# Fitting a helical minibinder to a Paracoccaceae outer membrane protein

The site on this Paracoccaceae outer membrane protein posed a problem of mixed chemistry. Its strands and loops put oily side chains beside prolines, glycines and polar groups, so a binder had to cover nonpolar surface while accommodating atoms that would otherwise interact with water. The binder here was a 63-residue miniprotein that faced the site with two helices.

Target sequence: MTKTFTSLSSAAAALLLGLASAPAAFADAAMFDGFYGGLSLGSVSPDANFIPNTIDSAFGYSLFAGYNHALSNDWVVGGELSYGASGAHGISGSAVTLDFENALTISARAGYVINRTMIYGRVGYQTVDVQPSTLATSIGAEGATFGLGVEHMFTENLSGRIEFSHSILDLDSGPPGAEFDTNTVSIGIAMHF

Starting binder sequence: NPPPNETPEEKEERLRSEKKAKKYRKNSVEMLEKHAGDGDEYHEERAKYSKFLLFFLAIYPPQ

Folding the sequences together gives this model.
């Protein structure tokens, strides 16, 4: 009797048992897998290419929810939806301030996990309303957003993140090429399910 | 009014930025003038440029 038949059966059985019996033996990425929701707080620094004034940084927040899919090789891919706002942003040489309101972002993330820490990139699309303090109406802006960040699982279901992001937001109205660019540094927490 | 203690390089950048801002205003006015009286065909585009001009003048009024 050759050992070839027994060896194939043993390898298949060991593989199936490993997959079925050891969820905690999955790659480090598995701890990020699933739905999550959270909030972030940060500093938003906008710039407008259609005026010479500088725009002050201001506090911003977001609420977010998403889903991560852990891959078999320590990578995580996922999607996220967020809603937030920032302001009041001062404008140099003016008493007028701007609020960025109803900032809605849909994005994808990809990250690499080392132990309990994920280093990730983000790409997405953001829409926002920009509200001057002196008007009853706002102007819409929308465009690409990019992020780079680190997320750490402190417990089995609580994480913290630090992210730098850059958005390129074209005004919905007016001449082509009028835009806000924003830089955001943020810290957030998320609950994983 | 120019900022106090402005360097020559800061002045050149400010003047360049002011010229760009005036170009955005001019282009918006020209679009509105180009399509003045075109009726419903350009209604949405005229509304967008009017909205931009209102927003622009609120944050960067004429001096």
């Amino acid at each position: 009797m050759t050992k070839t038949f027994t060896s194939l059966s043993s390898a298949a059985a060991a593989l199936l048992l490993g997959l079925a019996s050891a969820p905690a033996a999955f790659a480090d990425a598995a701890m990020f897998d699933g739905f999550y929701g959270g909030l972030s707080l940060g500093s938003v620094s906008p710039d407008a290419n259609f005026i010479p004034n500088t725009i002050d940084s201001a506090f911003g927040y977001s609420l977010f929810a998403g889903y991560n899919h852990a891959l078999s090789n320590d990578w995580v891919v996922g999607g996220e939806l967020s809603y937030g706002a920032s302001g009041a942003h001062g404008i140099s040489g003016s008493a007028v301030t701007l609020d960025f309101e109803n900032a809605l972002t849909i994005s994808a993330r990809a990250g690499y996990v080392i132990n309990r820490t994920m280093i990730y990139g983000r790409v997405g699309y953001q829409t926002v309303d920009v509200q001057p303090s002196t008007l009853a109406t706002s102007i819409g802006a929308e465009g690409a957003t990019f992020g780079l960040g680190v997320e750490h699982m402190f417990t089995e279901n609580l994480s913290g993140r630090i992210e730098f992001s850059h958005s390129i937001l074209d005004l919905d109205s007016g001449p082509p090429g009028a835009e806000f660019d924003t830089n955001t540094v943020s810290i957030g927490i998320a609950m994983h399910f | 009014n120019p900022p106090p203690n402005e360097t020559p390089e800061e002045k050149e950048e400010r003047l360049r930025s002011e010229k760009k801002a005036k170009k955005y205003r001019k282009n918006s006015v020209e679009m509105l003038e180009k399509h003045a009286g075109d009726g419903d065909e350009y209604h949405e585009e005229r509304a967008k440029y009017s909205k931009f001009l209102l927003f622009f003048l609120a944050i960067y009024p004429p001096q």

All structures and binding effects described here were computed, and none was measured. Each design made one or more replacements in the incumbent, the best binder up to that point. Residues belong to the binder unless marked as the target's.

Design 1. Y24→L, L54→F and I59→Y changed both helices. In the first, Y24 had rested against target F50, P175, G177 and A178 and hydrogen-bonded to the backbone of that glycine. In the second, L54 had touched target L135, and I59 target I51 and I91. After these replacements, the predicted affinity was far lower, and the starting binder remained the incumbent. No reliable bound structure emerged. Losing a flat ring at 24 or crowding the other positions with new rings could each have been responsible.

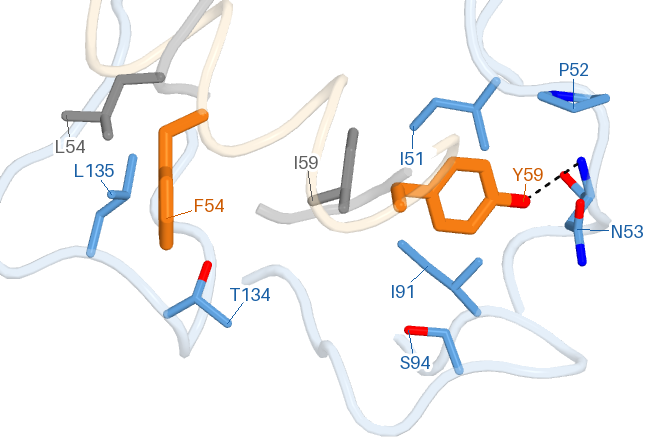
I59→Y and L54→F near target I51, I91 and L135, with old side chains in gray, new ones in orange and target residues in blue. Each close-up shows one of several predicted models, with close polar atoms joined by dashes; the text counts only contacts that most of the models share.

Design 2. K20→L, Y24→Q and N27→Y all lay in the first helix. K20 had grazed target N49 and N27 had grazed target P175, flanking the broader contact made by Y24. Together, the replacements were predicted to disfavor complex formation, and they were dropped. The binder's placement was uncertain. A flexible, polar glutamine may have been a poor substitute for the ring against target F50 and P175, although its effect could not be separated from the others.

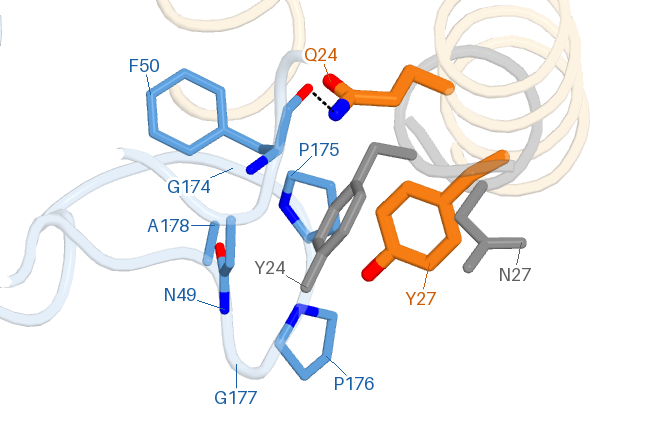
Y24→Q and N27→Y beside target F50 and the target loop from G174 to A178.

Design 3. M31→F altered a first-helix position with no lasting target contact, while F52→I and F55→V altered the second helix. F52 had lain against target F50, I139, L171 and S173 through P175. F55 had reached target F50, L98, V130, P132, I139 and F180. Introduced into the binder, the trio gave a modelled affinity that was severely compromised, and the incumbent stayed. The new contacts could not be assigned with confidence. Isoleucine and valine are hydrophobic, but these shorter, branched side chains probably could not fill the space occupied by the rings.

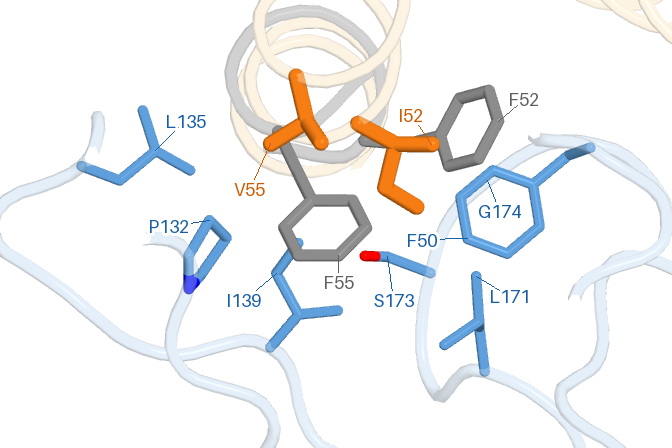
F52→I and F55→V among target F50, P132, I139 and L171.

Design 4. F55→Q put an amide where a ring had met the target's hydrophobic strand residues. Y60→I changed a loop residue that had leaned on target I51 and P52. When both went into the binder, predicted affinity fell sharply, and neither was kept. The complex had no dependable geometry. Burying an amide without hydrogen-bond partners is costly, which made Q55 a plausible cause, though the loss of Y60 may also have mattered.

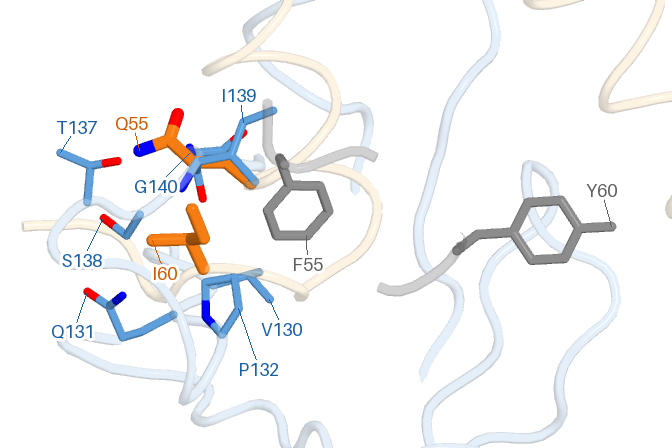
The F55→Q and Y60→I variant laid onto the earlier design's pose, with target V130, P132 and I139.

Design 5. Y24→R and F55→L replaced an aromatic residue in each helix, both of which had touched target F50. The prediction for the pair was a large setback, leaving the incumbent in place. No trustworthy binding arrangement was found. Arginine brought charge to a largely nonpolar contact, and leucine offered less surface than phenylalanine. Either might have undermined the packing around target F50.

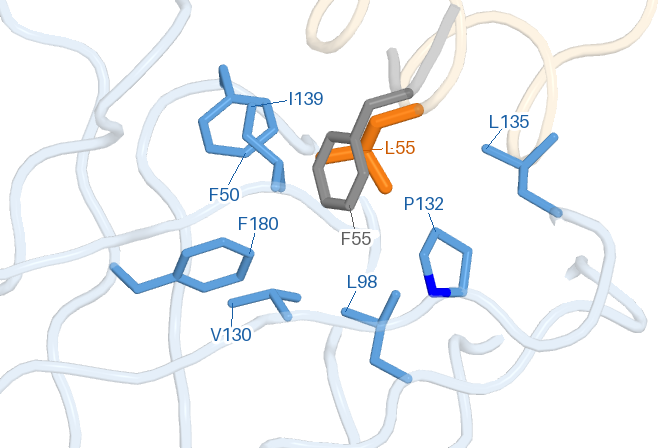
F55→L among target F50, L98, V130, P132, I139 and F180.

Design 6. S17→K and K20→N in the first helix came with L54→T in the second. S17 had touched target P52, K20 had only brushed target N49, and L54 had rested on target L135. Provided all three were present, the binder's hold was expected to tighten greatly, and this design became the incumbent. K17 formed a salt bridge with target D47 and lay along target N49, I51 and P52. N20 hydrogen-bonded to the backbone of target N49, while T54 still met target L135. Elsewhere, F55 lost target L98, and E13 sat near the like charge of target D47. Lysine plausibly suited position 17 because its hydrocarbon stem could pack while its tip reached the acid, but the gain belonged to the replacements as a group.

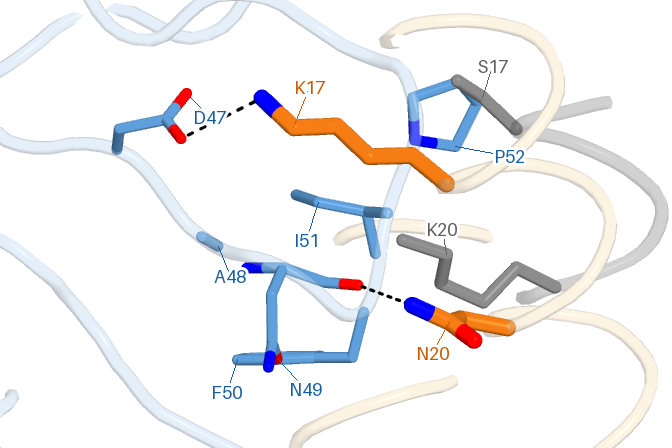
S17→K and K20→N along the target stretch from D47 to P52.

Design 7. A21→M and I59→W enlarged a side chain in each helix. A21 had made glancing contact with target F50, I51 and P52, and I59 had sat against target I51 and I91. After the two replacements, computed affinity was lower, so they were set aside. M21 touched target P52, W59 added target V96, and K51 gained target I139. However, F56 and Y60 both lost target I51, and Y24 lost the incumbent's hydrogen bond to the backbone of target A178. The extra bulk may have won local contacts at the expense of the overall fit.

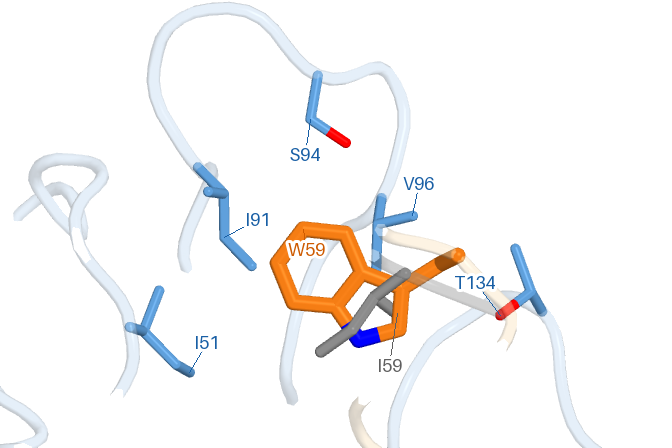
I59→W near target I51, I91 and V96, with the old binder laid onto the new pose.

Design 8. K17→I, E18→Y and Y49→T were made together. K17 had paired with target D47, its neighbor E18 had touched target P52, and Y49 in the second helix had covered target G174 and P175. The combination was predicted to strongly disfavor complex formation and was not carried forward. Where the binder would sit was unclear. Isoleucine could not form a salt bridge and threonine lacked tyrosine's reach, so two separate parts of the interface may have suffered.

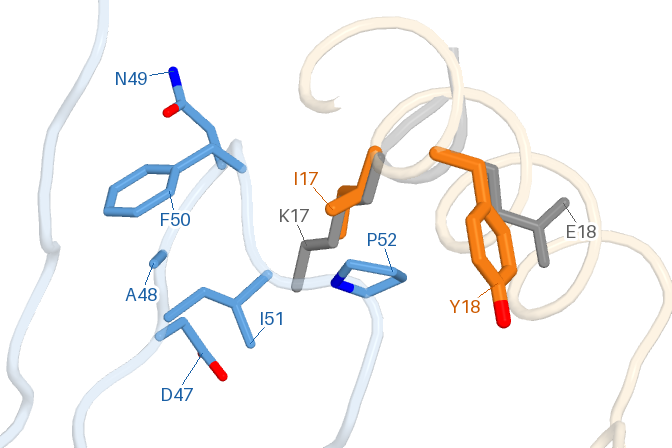
K17→I and E18→Y beside target D47, N49, I51 and P52.

Design 9. E13→R and K17→D reversed two charges near target D47, where E13 had been a like-charged neighbor and K17 a salt-bridge partner. A58→M lengthened a second-helix residue that had touched target L135. Introduced together, they left predicted affinity badly compromised, and the incumbent stood. R13 only skimmed target D47, while D17 placed a negative charge near it and retained packing only on target N49. M58 added target T134 and F55 regained target L98. Trading attraction for repulsion at 17 probably outweighed those gains, with R13 apparently too peripheral to compensate.

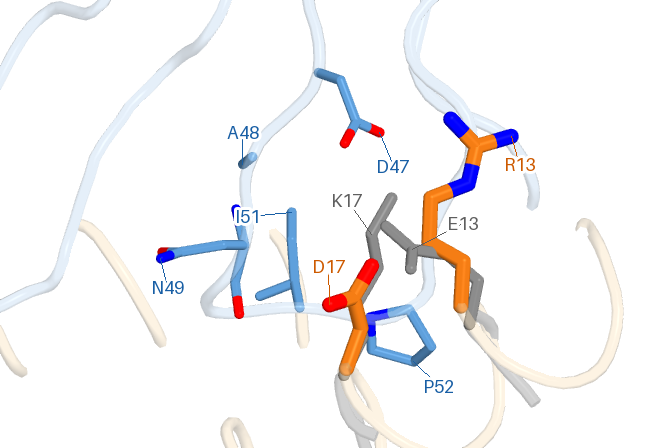
K17→D and E13→R near target D47, N49 and P52.

Design 10. Y24→W was tested alone. The tyrosine had lain against target F50, P175, G177 and A178, hydrogen-bonding to the backbone of the last two. When tryptophan took its place, modelled affinity fell, and tyrosine was retained. W24 kept those packing partners and added target N49, but made neither hydrogen bond. K51 gained target S173, while Y49 came away from target G174 and P175. The larger ring may have disturbed how this target loop met the second helix.

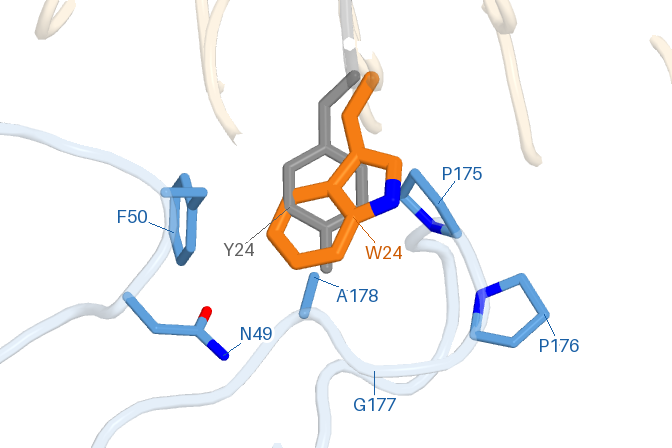
Y24→W beside target N49, F50, P175, G177 and A178.

Design 11. Y24→F removed only the hydroxyl from the tyrosine that had bonded to the backbone of target G177 and A178. In sum, the computed change was about neutral, and the incumbent kept Y24. F24 packed against the same target residues without the hydrogen bonds, while I59 gained target L98 and F56 lost target I51. This suggested that the ring's fit mattered more than the hydroxyl, whose bonds to the target may have only repaid the cost of leaving water.

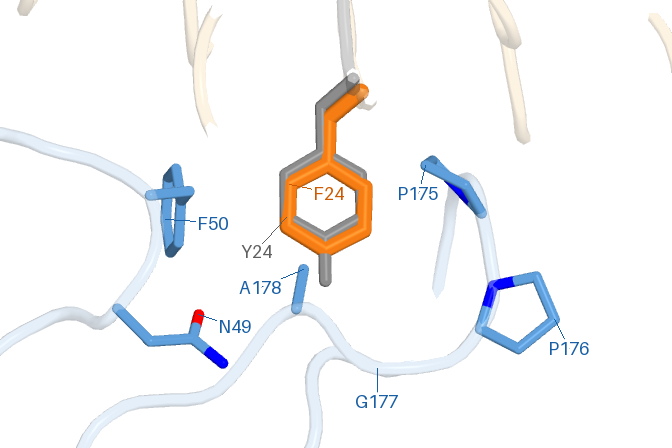
Y24→F beside target F50 and the target loop from P175 to A178.

Design 12. Y49→M exchanged the ring lying over target G174 and P175 for a flexible chain. With methionine present, the binder's hold was expected to loosen, and the replacement was dropped. M49 found no stable contact with the target. Y24 also lost its hydrogen bonds to the target backbone, although K17 gained one to the backbone of target A48. Glycine and proline offer a shallow surface that suits an aromatic face, and losing that packing was the likelier cause, since design 11 had tolerated losing the Y24 bonds.

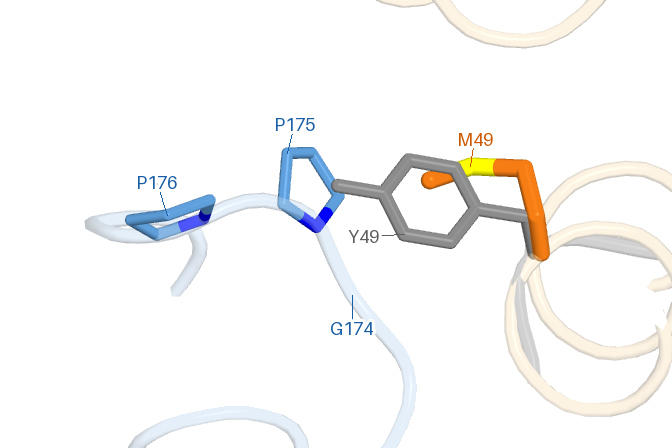
Y49→M next to target G174, P175 and P176.

Design 13. Y24→V put a small, branched residue where the ring had spanned target F50 and the target loop around P175. After this replacement, predicted affinity was lower, and the incumbent was unchanged. V24 reached only target P175. Y49 lost target G174 and P175, while K17 picked up a hydrogen bond to the backbone of target A48. Taken with tryptophan and phenylalanine, valine pointed to a preference for a single six-membered ring, which seemed to span the surface while keeping Y49 seated.

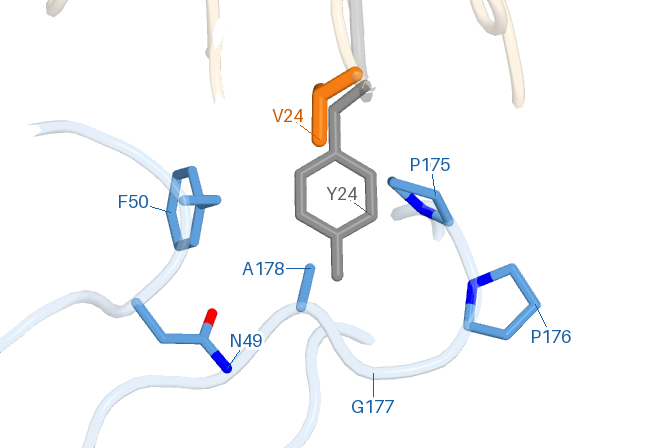
Y24→V near target F50, P175, G177 and A178.

Design 14. N20→H, Y49→L and F56→Y changed separate patches. N20 had bonded to the backbone of target N49, Y49 had covered target G174 and P175, and F56 in the second helix had touched target F50 and I51. By the prediction, the set heavily disfavored complex formation, and none of it was kept. The bound structure was too uncertain to interpret. Possible costs included a disrupted hydrogen bond at 20, the missing ring at 49 and a hydroxyl pressed against nonpolar surface at 56.

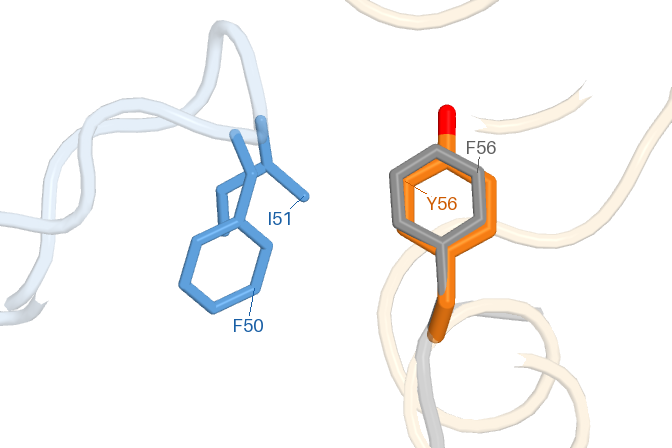
F56→Y beside target F50 and I51.

Design 15. F56→L, made alone, swapped the ring touching target F50 and I51 for a smaller aliphatic group. Introduced into the binder, it gave an improved predicted affinity, and this design became the incumbent. L56 touched only target F50. N20 gained packing on target F50 and I59 on target L98, while Y60 lost target I51. Leucine may have let its neighbors settle more comfortably, but this mix of gains and losses did not clearly explain the result.

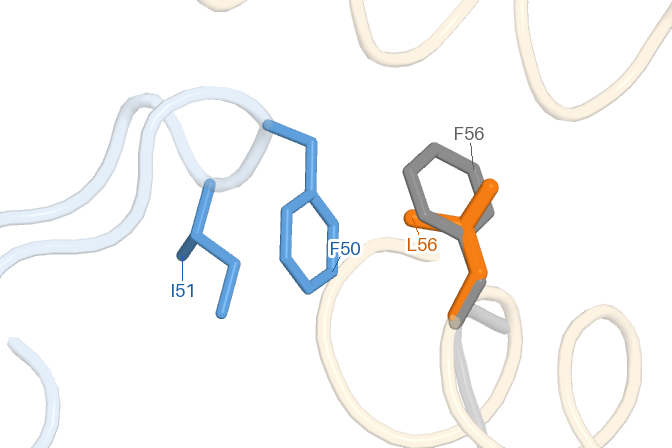
F56→L beside target F50 and I51.

Design 16. H43→A and I59→V trimmed two second-helix residues. H43 had made no persistent target contact, whereas I59 had touched target I51, I91 and L98. When both went into the binder, computed affinity rose, and they were carried into a new incumbent. A43 stayed off the interface, and V59 kept target I51 and I91. F55 regained target L98 and N27 settled onto target P175, while N20 lost target F50. A compact residue at 59 may have eased the fit, consistent with the poorer designs carrying tyrosine or tryptophan there. Alanine could also have stabilized the helix, and neither replacement was tested alone.

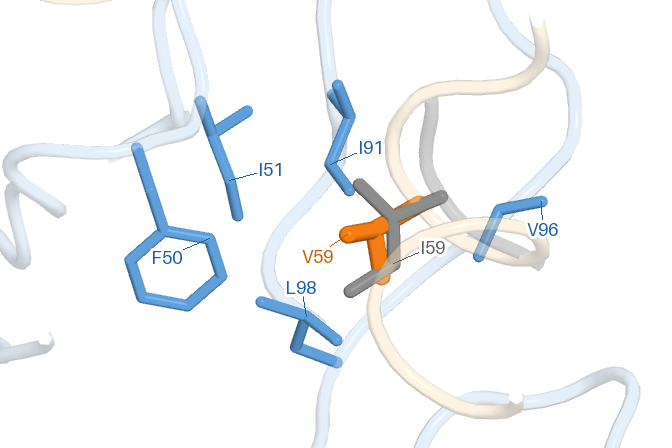
I59→V among target I51, I91, V96 and L98.

Design 17. Y49→R and F52→R replaced two second-helix rings with charged chains. Both rings had touched target G174 and P175, and F52 had also met target F50, I139, L171, S173 and A178. The predicted result was a major setback, and the incumbent stayed. R49 had no lasting partner. R52 hydrogen-bonded to the backbone of target S173 and G174 but gave up target F50, L171 and A178. Nearby packing shifted too: F55 traded target L98 for target L171, V59 gained target F50, and N27 and K48 lost their contacts. The new polar bonds probably could not repay the lost aromatic packing and the cost of partly burying a charge.

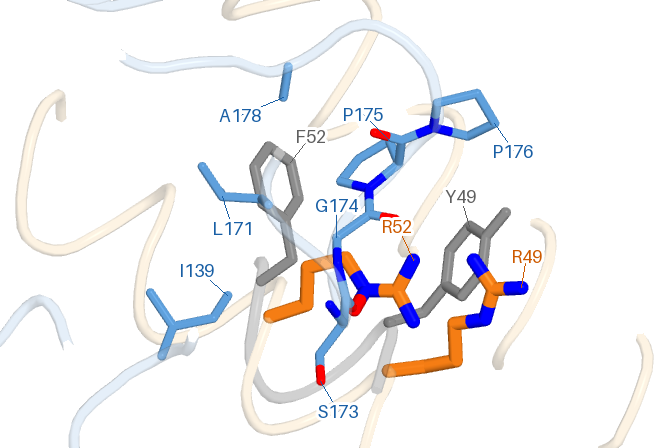
F52→R and Y49→R near target I139, L171, S173, G174 and P175.

The best binder overall was design 16, which carried S17→K, K20→N, H43→A, L54→T, F56→L and I59→V. Its predicted binding was far better than that of the starting binder, and its interface was modelled with confidence.

Final binder sequence: NPPPNETPEEKEERLRKEKNAKKYRKNSVEMLEKHAGDGDEYAEERAKYSKFLTFLLAVYPPQ

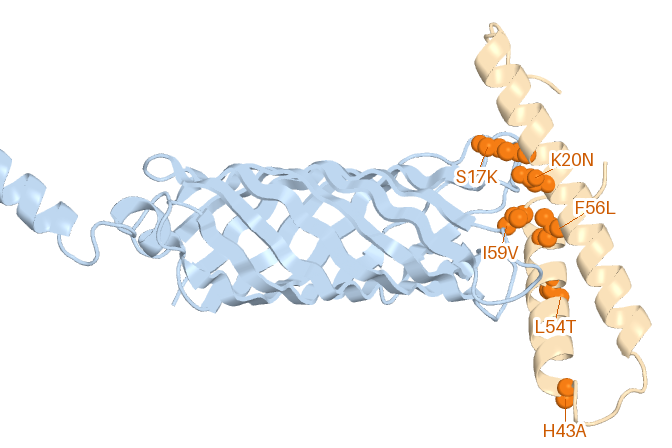
The whole final complex, with the target in pale blue, the binder in pale orange and side chains that differ from the start as orange spheres.

The predictions favored an aromatic center for this interface. F52 and F55 covered the hydrophobic surface around target F50 and I139, and every design that replaced either fared far worse, though always with other replacements present. Single replacements gave more direct support for two other rings at the target's glycine- and proline-rich loop: tyrosine or phenylalanine at 24, rather than tryptophan or valine, and tyrosine rather than methionine at 49.

Around that center, the predictions favored modest aliphatic side chains and matched polar groups. Leucine was preferred to phenylalanine at 56, and valine at 59 was favored in company with alanine at 43. Lysine at 17 facing target D47 and asparagine at 20 facing the backbone of target N49 were favored as a set with threonine at 54. The features to avoid, judging from designs with several replacements, were a negative charge at 17, bulky rings at 59, and smaller, polar or charged substitutes for the phenylalanines at 52 and 55.